The target was an H-NS histone family protein from Comamonadaceae, possibly a single domain of it: MAKELTLAELQAQIEELQNKAQAIIQAEKAGVIEGMKAQILQYGITASELGFKTSEAAKSAKASGAGKTATVPMYKNKDNEGETWHGGKGRLPLWLQAILKEIQKTKPEAGNPELKQWLDENGYKI

The starting binder was an antibody Fv: VH: EVQLQQSGAELVKPGASVKLSCTASGFDFTFWGMHWVKQRPEQGLEWIGRILSGHGDTKYDPKFQGKATITADTSSNAAYLQLSSLTSEDTAVYFCARGFMGLPYWGQGTLVTVSS VL: DIVLTQSPASLAVSLGQRATISCRASESLDDDDYDRLHWYQQKPGQPPKLLIYRASTLESGIPTRFSGSGSRTDFTLTINPVEADDVATYYCQQSKSTPYAFGGGTKLEIK

The two are predicted to dock like this:
């Protein structure tokens, strides 16, 4: 009979399989990208139609942020105007953690996308 | 359990005003937006507007500017829709709904009949 | 203002078959990587019932034979298989910008 694997041997096999899966994804990605490029060219699809910012919009956003601040506020707390949020990645301010917690009572898996939608719908956007 | 209880049917004369109520329970009234939706007999749904109950901020469809006024009272957990200068075109069922990622919670509707 | 155009206005489908309802928006409904388009079912004498939010997410308690697809400006509600209980009027609604418009509705009947 084959030997039973120890816990450590099973964990090593899991890690190896995860690494192999990543390698397969990287190897296949090139072909997927070429297929996407062909369809983009065939139908004349623009970057903005795919939801990417154009280079002009990206340069404008970068220029306004590159001078002095990494972020420009997008949201403001209605109950304390000194509390703002840029809407991006990073640590979530405490006032927003409280709002997100209330949303999660209805939508337990809610995260930043749901928080942003709540802020937009409730008029917190600057 | 989220519940939206609306006031009873109204029969009113042309030119008058009416104020409909929507009383909320089962959630923090100050946290959620309250919406009003019109449906004329055998017709589609028309979004009238919404109020952010905690701050009193309102938004309206331009078609209802001057016709509809939305208010809220956080002490009674109620949203209100006032309709002014009533005409036969205002004969409809009026729904309140609680927002966020669509309108998942609705009141039972209030029929307003404008009788000439 | 964003206009939603539903088609067809009415639809007759045999039991067990597929029903497909279209909603087209005058502007992209994409906002922060989510389409702010929702689908409702309404039966006579009842308030509307949310079926699907954000184009494709099924509301809790809604049967899986309802599905939503599409993005940006073109959206589809699919009912497969159609059951007798599905006789109703279906509405799309956008919540990207005020005024939050509804589509004109699609009446579904059993053939």
């Amino acid at each position: 009979m084959a030997k039973e694997l120890t816990l450590a041997e099973l964990q090593a096999q899991i890690e190896e399989l995860q690494n192999k899966a990543q390698a397969i994804i990287q190897a296949e990605k090139a072909g997927v990208i070429e297929g996407m490029k062909a369809q983009i060219l065939q139908y004349g699809i623009t970057a903005s139609e795919l939801g990417f910012k154009t280079s002009e919009a990206a340069k404008s956003a970068k220029a306004s942020g590159a001078g002095k601040t990494a972020t420009v506020p997008m949201y403001k707390n209605k109950d304390n105007e000194g509390e703002t949020w840029h809407g991006g990645k990073g640590r979530l301010p405490l006032w927003l953690q409280a709002i997100l917690k209330e949303i999660q009572k209805t939508k337990p898996e809610a995260g930043n996308p749901e928080l942003k939608q709540w802020l937009d719908e409730n008029g917190y956007k600057i | 359990e989220v519940q939206l209880q609306q006031s009873g049917a109204e029969l009113v004369k042309p030119g008058a005003s009416v104020k409909l109520s929507c009383t909320a329970s089962g959630f923090d009234f100050t946290f959620w937006g309250m919406h009003w939706v019109k449906q004329r007999p055998e017709q589609g749904l028309e979004w009238i507007g919404r109020i952010l109950s905690g701050h009193g901020d309102t938004k309206y469809d331009p078609k209802f500017q001057g016709k509809a006024t939305i208010t809220a009272d956080t002490s009674s957990n109620a949203a209100y829709l006032q309709l002014s200068s009533l005409t036969s075109e205002d004969t409809a069922v009026y729904f309140c709904a609680r927002g966020f990622m669509g309108l998942p919670y609705w009141g039972q509707g209030t029929l307003v009949t404008v009788s000439s | 203002d964003i206009v939603l155009t539903q088609s067809p206005a009415s639809l007759a489908v045999s039991l067990g078959q597929r029903a497909t309802i279209s909603c087209r928006a005058s502007e992209s409904l994409d906002d922060d990587d989510y389409d702010r388009l929702h689908w409702y079912q309404q039966k006579p004498g009842q308030p509307p019932k949310l079926l699907i939010y954000r184009a494709s997410t099924l509301e809790s308690g809604i049967p899986t034979r309802f599905s939503g697809s599409g993005s940006r400006t073109d959206f589809t509600l699919t009912i497969n298989p159609v059951e007798a209980d599905d006789v109703a009027t279906y509405y799309c609604q956008q919540s990207k910008s005020t005024p939050y418009a509804f589509g004109g509705g699609t009446k579904l009947e059993i053939k």

The site comprised a helical surface, spanning Ile99 to Thr106 and Pro113 to Asn122, and neighboring loop residues including Lys78, Asp79, Lys107 and Tyr124. All structures were predicted, and binding outcomes were computed from their interfaces rather than measured. Binder residues are marked VH or VL and numbered sequentially along each chain; unmarked residues belong to the target. Each mutant was made from, and compared with, the best design so far, termed the incumbent.

The first mutant combined VH F31M and VH L52I. VH Phe31 had packed against Ile99, Glu102, Ile103 and Trp118, and VH Leu52 against Asn122. This binder was predicted to match the incumbent, which was retained. VH Met31 lost Ile103 but made a backbone hydrogen bond to Trp118, VH Ile52 kept Asn122, and VH Trp32 left Thr106. Similar hydrophobic side chains apparently served about equally well.

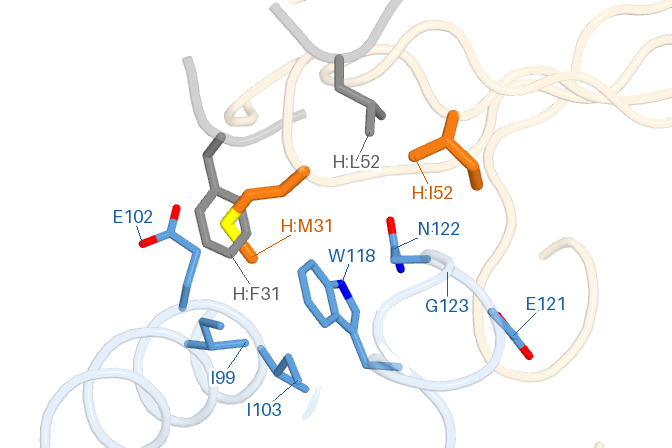
VH F31M and L52I near Ile99, Ile103, Trp118 and Asn122, with old side chains gray, new ones orange and target residues blue. The close-ups each come from a single predicted structure, whose polar contacts are dashed; the text follows the consensus of the predictions, so the two can differ.

VH D28H removed an acid lying near Glu102, while VH D57Y removed a salt bridge to Lys78. The variant was a weaker predicted binder than the incumbent. It could not be placed reliably on the target; losing the salt bridge may have outweighed any relief of repulsion.

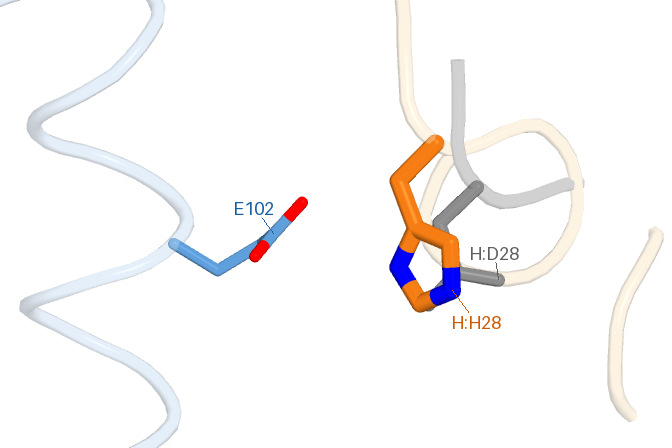
VH D28H beside Glu102.

VH F31W, W32I and L52Q were combined with VL Y34M. The original residues had touched, respectively, the patch around Ile99, Thr106 and Trp118, Asn122, and Pro113. These replacements produced looser predicted binding. No dependable pose emerged, and although several packing surfaces had been reshaped, no single cause could be identified.

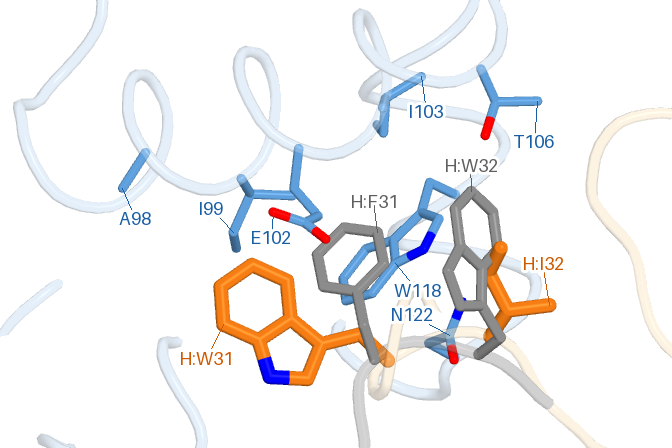
VH F31W and W32I, superposed on the incumbent's pose, near Ile103, Thr106 and Trp118.

VH R98K altered a residue that grazed Thr106, and VL R36N one that packed on Gln117 and paired with Asp120. The mutant was expected to bind about as avidly as the incumbent and was not kept. The pose shifted: VL Asn36 hydrogen-bonded to Gln117, VH Lys98 had no stable contact, VH Trp32 lost Thr106 and VH Phe100 lost Glu114. The VL Arg36 salt bridge thus appeared dispensable.

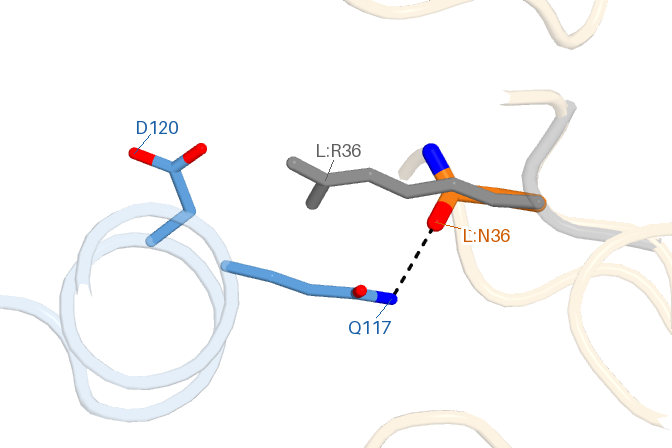
VL R36N with Gln117 and Asp120.

VH F29L and G99S changed two residues without persistent target contacts. The resulting binder matched the incumbent in the predictions and was set aside. VH Ser99 only brushed Glu121, VH Leu29 remained out of contact, and VH Asp28 no longer lay near Glu102. Such peripheral changes probably mattered little.

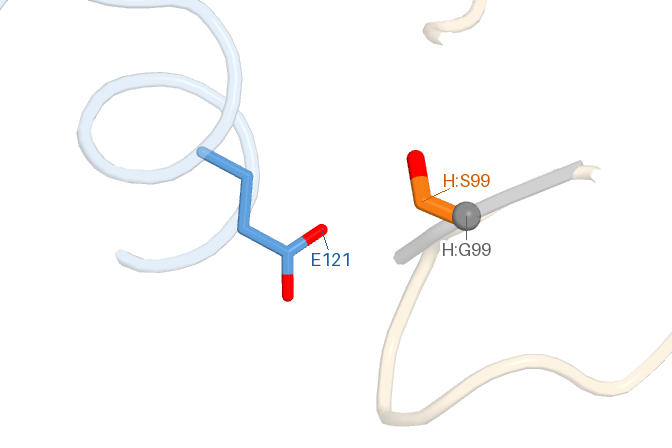
VH G99S near Glu121, with the incumbent superposed on the mutant's pose.

VL D32S and R54G removed salt bridges to Lys116 and Glu114, respectively. The variant was essentially no different in predicted binding, so the incumbent stood. VL Ser32 skimmed Lys116 and VL Gly54 lacked steady contact. New interactions may have compensated: VL Tyr34 hydrogen-bonded to Glu114, VL Asp33 met Pro113, and VH Phe100 reached Lys107.

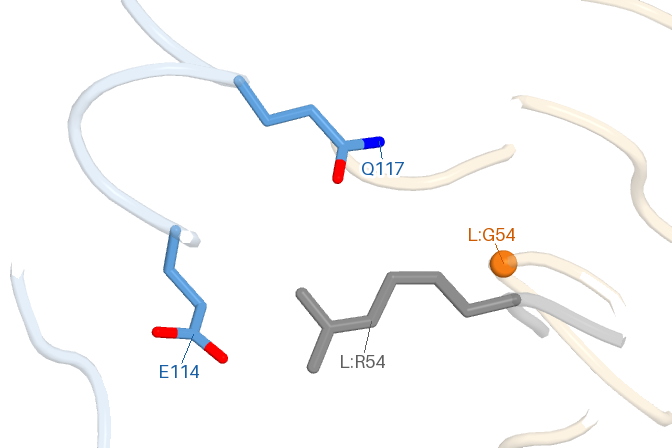
VL R54G with Glu114 and Gln117.

VH F31W enlarged the ring on the Ile99 patch, and VH M101L replaced a side chain lying against Lys107, Glu114 and Gln117. The pair produced roughly equivalent predicted binding and was not adopted. VH Trp31 lost Ile103 but gained a backbone hydrogen bond to Trp118; VH Leu101 lost Glu114, and VH Trp32 lost Thr106. The patch seemed to accommodate a larger ring without rewarding it.

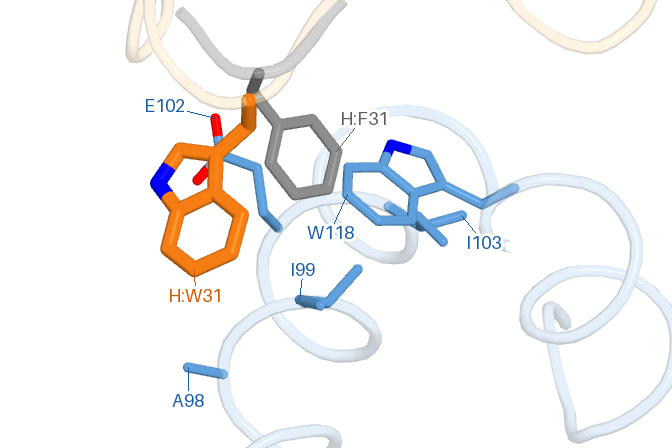
VH F31W among Ile99, Glu102, Ile103 and Trp118.

VH F31W was next paired with VH F100Y, at a phenylalanine that contacted Ile103, Glu114, Gln117 and Trp118. This mutant was expected to bind less avidly than the incumbent. Its placement was uncertain. Because VH F31W had been tolerated in the preceding mutant, suspicion fell on the added hydroxyl, which might have been costly to bury.

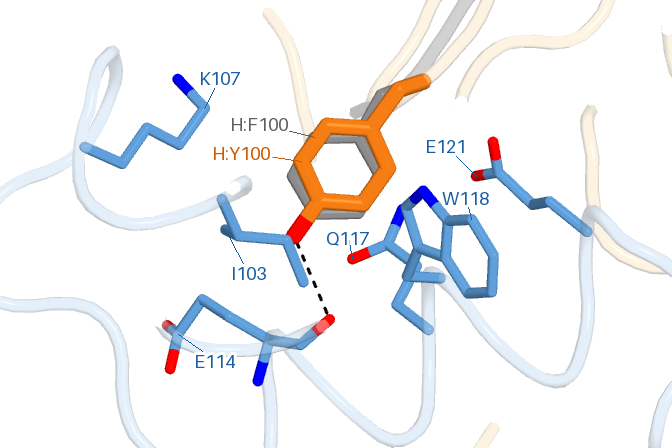
VH F100Y among Ile103, Glu114, Gln117 and Trp118.

VH G54R changed a glycine with no regular contact, and VL D31R reversed a negative charge close to Asp120. The binder with both was predicted to outbind the incumbent and succeeded it. VH Arg54 formed a salt bridge with Asp79, and VL Arg31 one with Asp120, despite lying near Lys125. VH Phe31 gained a backbone hydrogen bond to Trp118. Better charge complementarity was the likely explanation, although the two contributions were not separated.

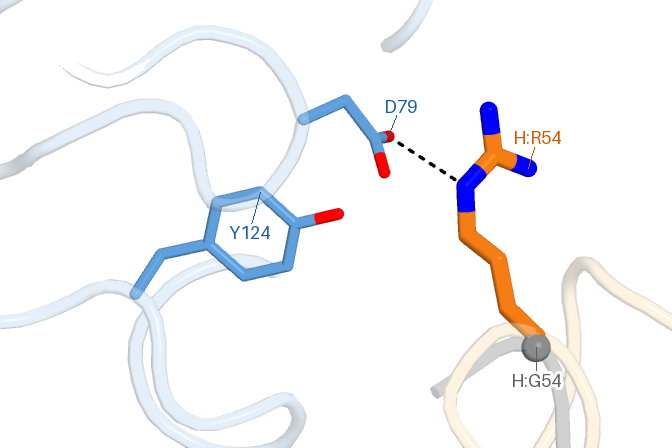
VH G54R with Asp79 and Tyr124.

VH R54V removed the new partner of Asp79, while VL Y34L replaced the ring on Pro113. The variant was computed to be a weaker binder than the incumbent. VH Val54 made no lasting contact and VL Leu34 hardly reached Pro113. The VH Phe31 hydrogen bond and a contact between VL Tyr53 and Lys107 disappeared, although VL Arg36 regained its salt bridge to Asp120. Both new side chains were probably too short, and valine could not pair with an acid.

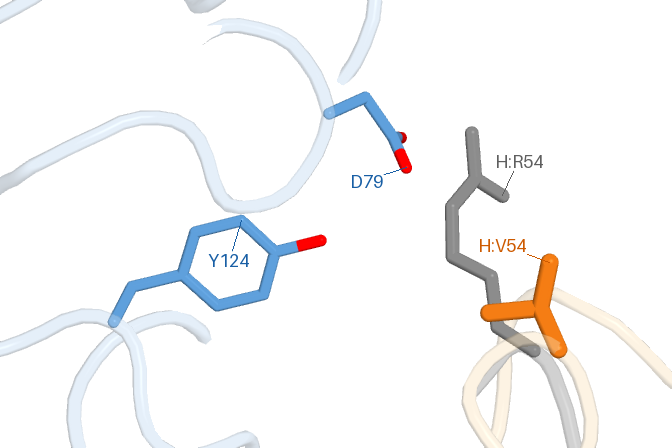
VH R54V beside Asp79 and Tyr124.

VH D28L, F31I and R54M were combined with VL E59K. The outgoing residues had, respectively, neighbored Glu102, covered the Ile99 patch, paired with Asp79 and paired with Lys107. The combination produced much looser predicted binding. No reliable complex was obtained. Removing salt bridge partners and an aromatic ring, while introducing a positive charge near Lys107, plausibly all contributed.

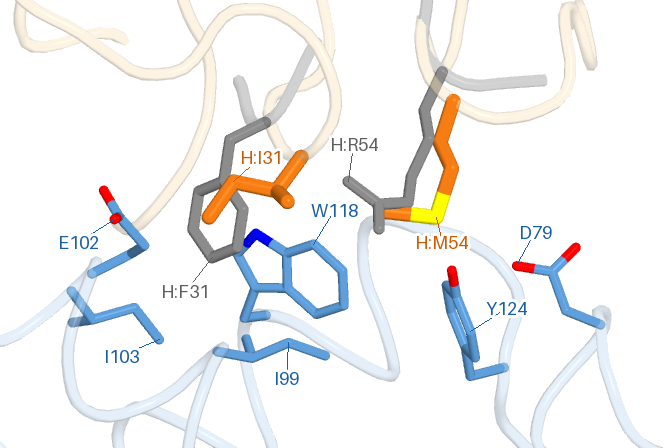
VH F31I and R54M with Asp79, Ile99, Ile103 and Trp118.

VH W32A and F100N accompanied VL D32I and R36W. VH Trp32 had rested on Ile103 and Thr106, and VH Phe100 on Ile103, Glu114, Gln117 and Trp118. VL Asp32 had paired with Lys125 near Asp120, and VL Arg36 had packed on and hydrogen-bonded to Gln117. The mutant was expected to bind far less avidly than the incumbent. Its pose was unresolved; stripping two aromatic rings from the helical surface was a likely, but unisolated, cause.

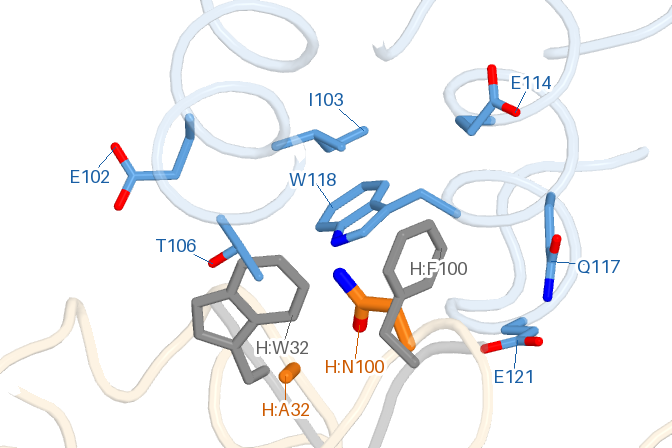
VH F100N and W32A, superposed on the incumbent's pose, near Ile103, Thr106 and Trp118.

VH M101L, at the methionine touching Lys107, Glu114 and Gln117, was revisited with VL R36F, at the arginine bonded to Gln117. This binder was predicted to outbind the incumbent by a wide margin and took its place. VH Leu101 retained only Lys107, VL Phe36 packed on Gln117 without a hydrogen bond, and VL Arg54 added packing on Glu114. These contacts did not readily explain so large a gain. An uncharged ring may have suited Gln117 better, but the earlier neutral result with VH M101L came from a different background and did not settle the credit.

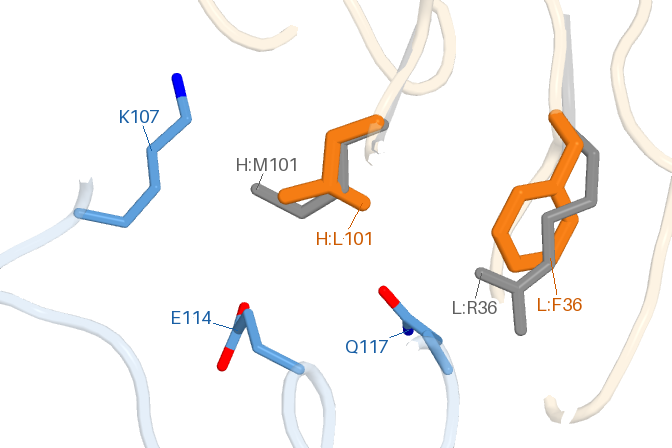
VH M101L and VL R36F with Lys107, Glu114 and Gln117.

VH D28S, F29I, G33A and L52Y were introduced together. VH Asp28 had lain near Glu102 and VH Leu52 against Asn122; the other two had no steady contacts. The variant was a stronger predicted binder and became the incumbent. VH Tyr52 packed on Trp118, Asn122 and Tyr124 and hydrogen-bonded to Tyr124. VH Ala33 grazed Asn122, while VH Ser28 and Ile29 stayed clear of the target. VH Trp32 gained Trp118, VH His55 gained Tyr124, and VH Arg50 bonded to the Glu121 backbone, although the salt bridge from VH Asp57 to Lys78 was lost. The broader aromatic packing and the removal of an acid near Glu102 could both have helped.

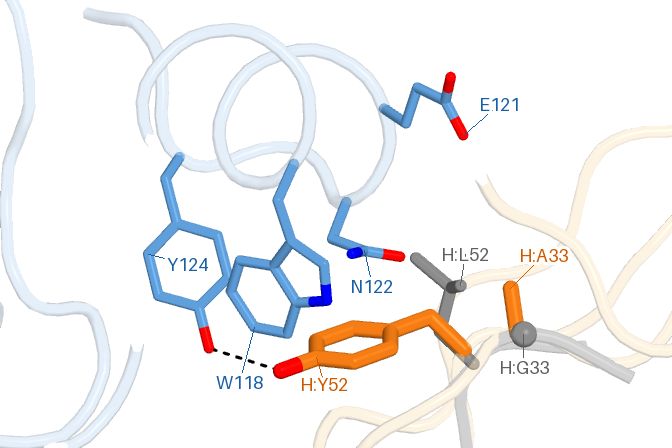
VH L52Y and G33A with Trp118, Glu121, Asn122 and Tyr124.

VH Y52N replaced that tyrosine on Trp118, Asn122 and Tyr124, and VL R31K an arginine that by then only skimmed Asp120. Together they produced looser predicted binding than the incumbent. VH Asn52 packed on and hydrogen-bonded to Asn122 but reached neither aromatic residue. VH Phe100 and Leu101 also lost contacts, while VH Arg54 and VL Arg54 gained some packing. Since VL Lys31 remained similarly marginal, the missing ring was the likelier cause.

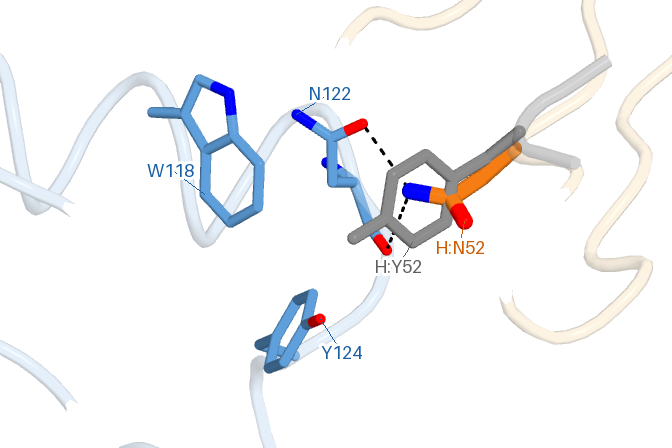
VH Y52N with Trp118, Asn122 and Tyr124.

VH F31L replaced the ring on Ile99, Glu102, Ile103 and Trp118. It was paired with VL R54K, at an arginine that formed a salt bridge with Glu114 and a hydrogen bond with Gln117. The mutant was expected to bind much less avidly than the incumbent. In a shifted pose, VH Leu31 made only a backbone hydrogen bond to Trp118, and VL Lys54 kept Glu114 but not Gln117. VH Arg98, Phe100 and Leu101 lost contacts, despite gains elsewhere at Glu121 and Lys78. Glycine had earlier been tolerated at VL 54, which tentatively implicated VH 31, where leucine may have lacked the reach of phenylalanine, methionine or tryptophan.

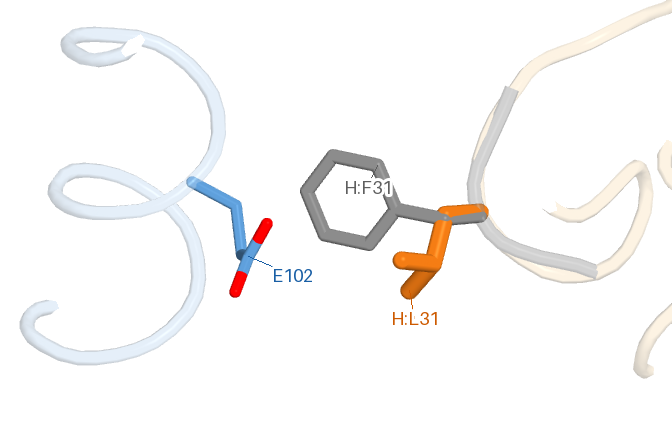
VH F31L near Glu102, with the incumbent superposed on the mutant's pose.

VL D32Y replaced an acid close to Asp120, and VL S95N a serine in marginal contact with Glu121. The binder with both was predicted to underperform the incumbent. VL Tyr32 hydrogen-bonded to Tyr75 and Asp120 and packed on Lys116 and Asp120, while VL Asn95 bonded to Glu121. VH Phe31 and Asp57 also regained polar interactions. However, VH Arg98 lost Thr106, VH Phe100 lost Lys107, and VH Leu101 lost Gln117, suggesting that the additions came at the expense of CDR-H3.

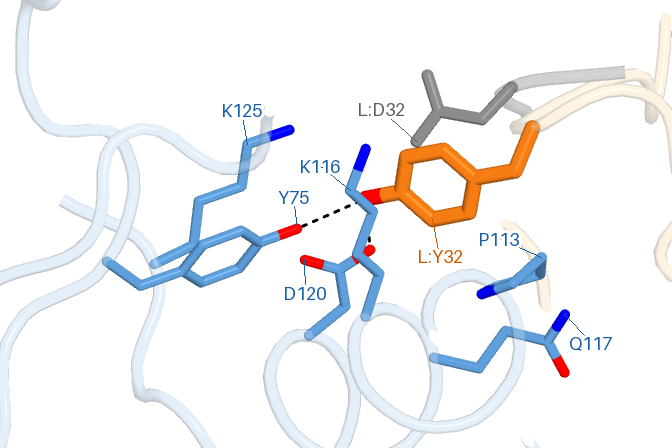
VL D32Y with Tyr75, Lys116 and Asp120.

The best design overall carried VH D28S, F29I, G33A, L52Y, G54R and M101L, with VL D31R and R36F. Its interface was modelled confidently, and its predicted binding far exceeded that of the starting Fv: VH: EVQLQQSGAELVKPGASVKLSCTASGFSITFWAMHWVKQRPEQGLEWIGRIYSRHGDTKYDPKFQGKATITADTSSNAAYLQLSSLTSEDTAVYFCARGFLGLPYWGQGTLVTVSS VL: DIVLTQSPASLAVSLGQRATISCRASESLDRDDYDFLHWYQQKPGQPPKLLIYRASTLESGIPTRFSGSGSRTDFTLTINPVEADDVATYYCQQSKSTPYAFGGGTKLEIK

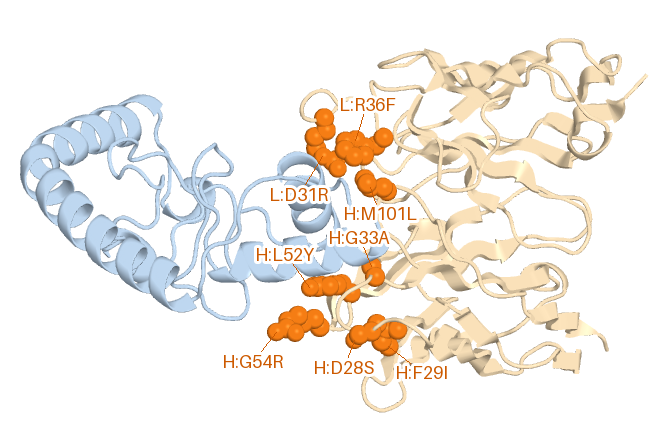
The final complex, with the target pale blue, the binder pale orange and side chains differing from the start shown as orange spheres.

The predictions favored aromatic coverage of the helical surface around Trp118: VH Phe31 on Ile99 and Ile103, VH Trp32 on Ile103 and Thr106, VH Phe100 between Lys107, Glu114, Gln117 and Trp118, and VH Tyr52 extending to Asn122 and Tyr124. Uncharged side chains at VH 101 and VL 36, leucine and phenylalanine, suited the region around Lys107 and Gln117, and VL Tyr34 covered Pro113. Complementary charges bordered this packing, with VH Arg54 facing Asp79, VL Arg54 facing Glu114 and VL Glu59 facing Lys107, although not every salt bridge appeared necessary.

The predictions disfavored mutants with leucine or isoleucine at VH 31, polar substitutions at VH 100, amide side chains at VH 52, or loss of the positive charge at VH 54. They also disfavored extra peripheral hydrogen bonds when CDR-H3 contacts were lost in exchange. Because replacements were always made in combination, these preferences for individual positions remained inferences.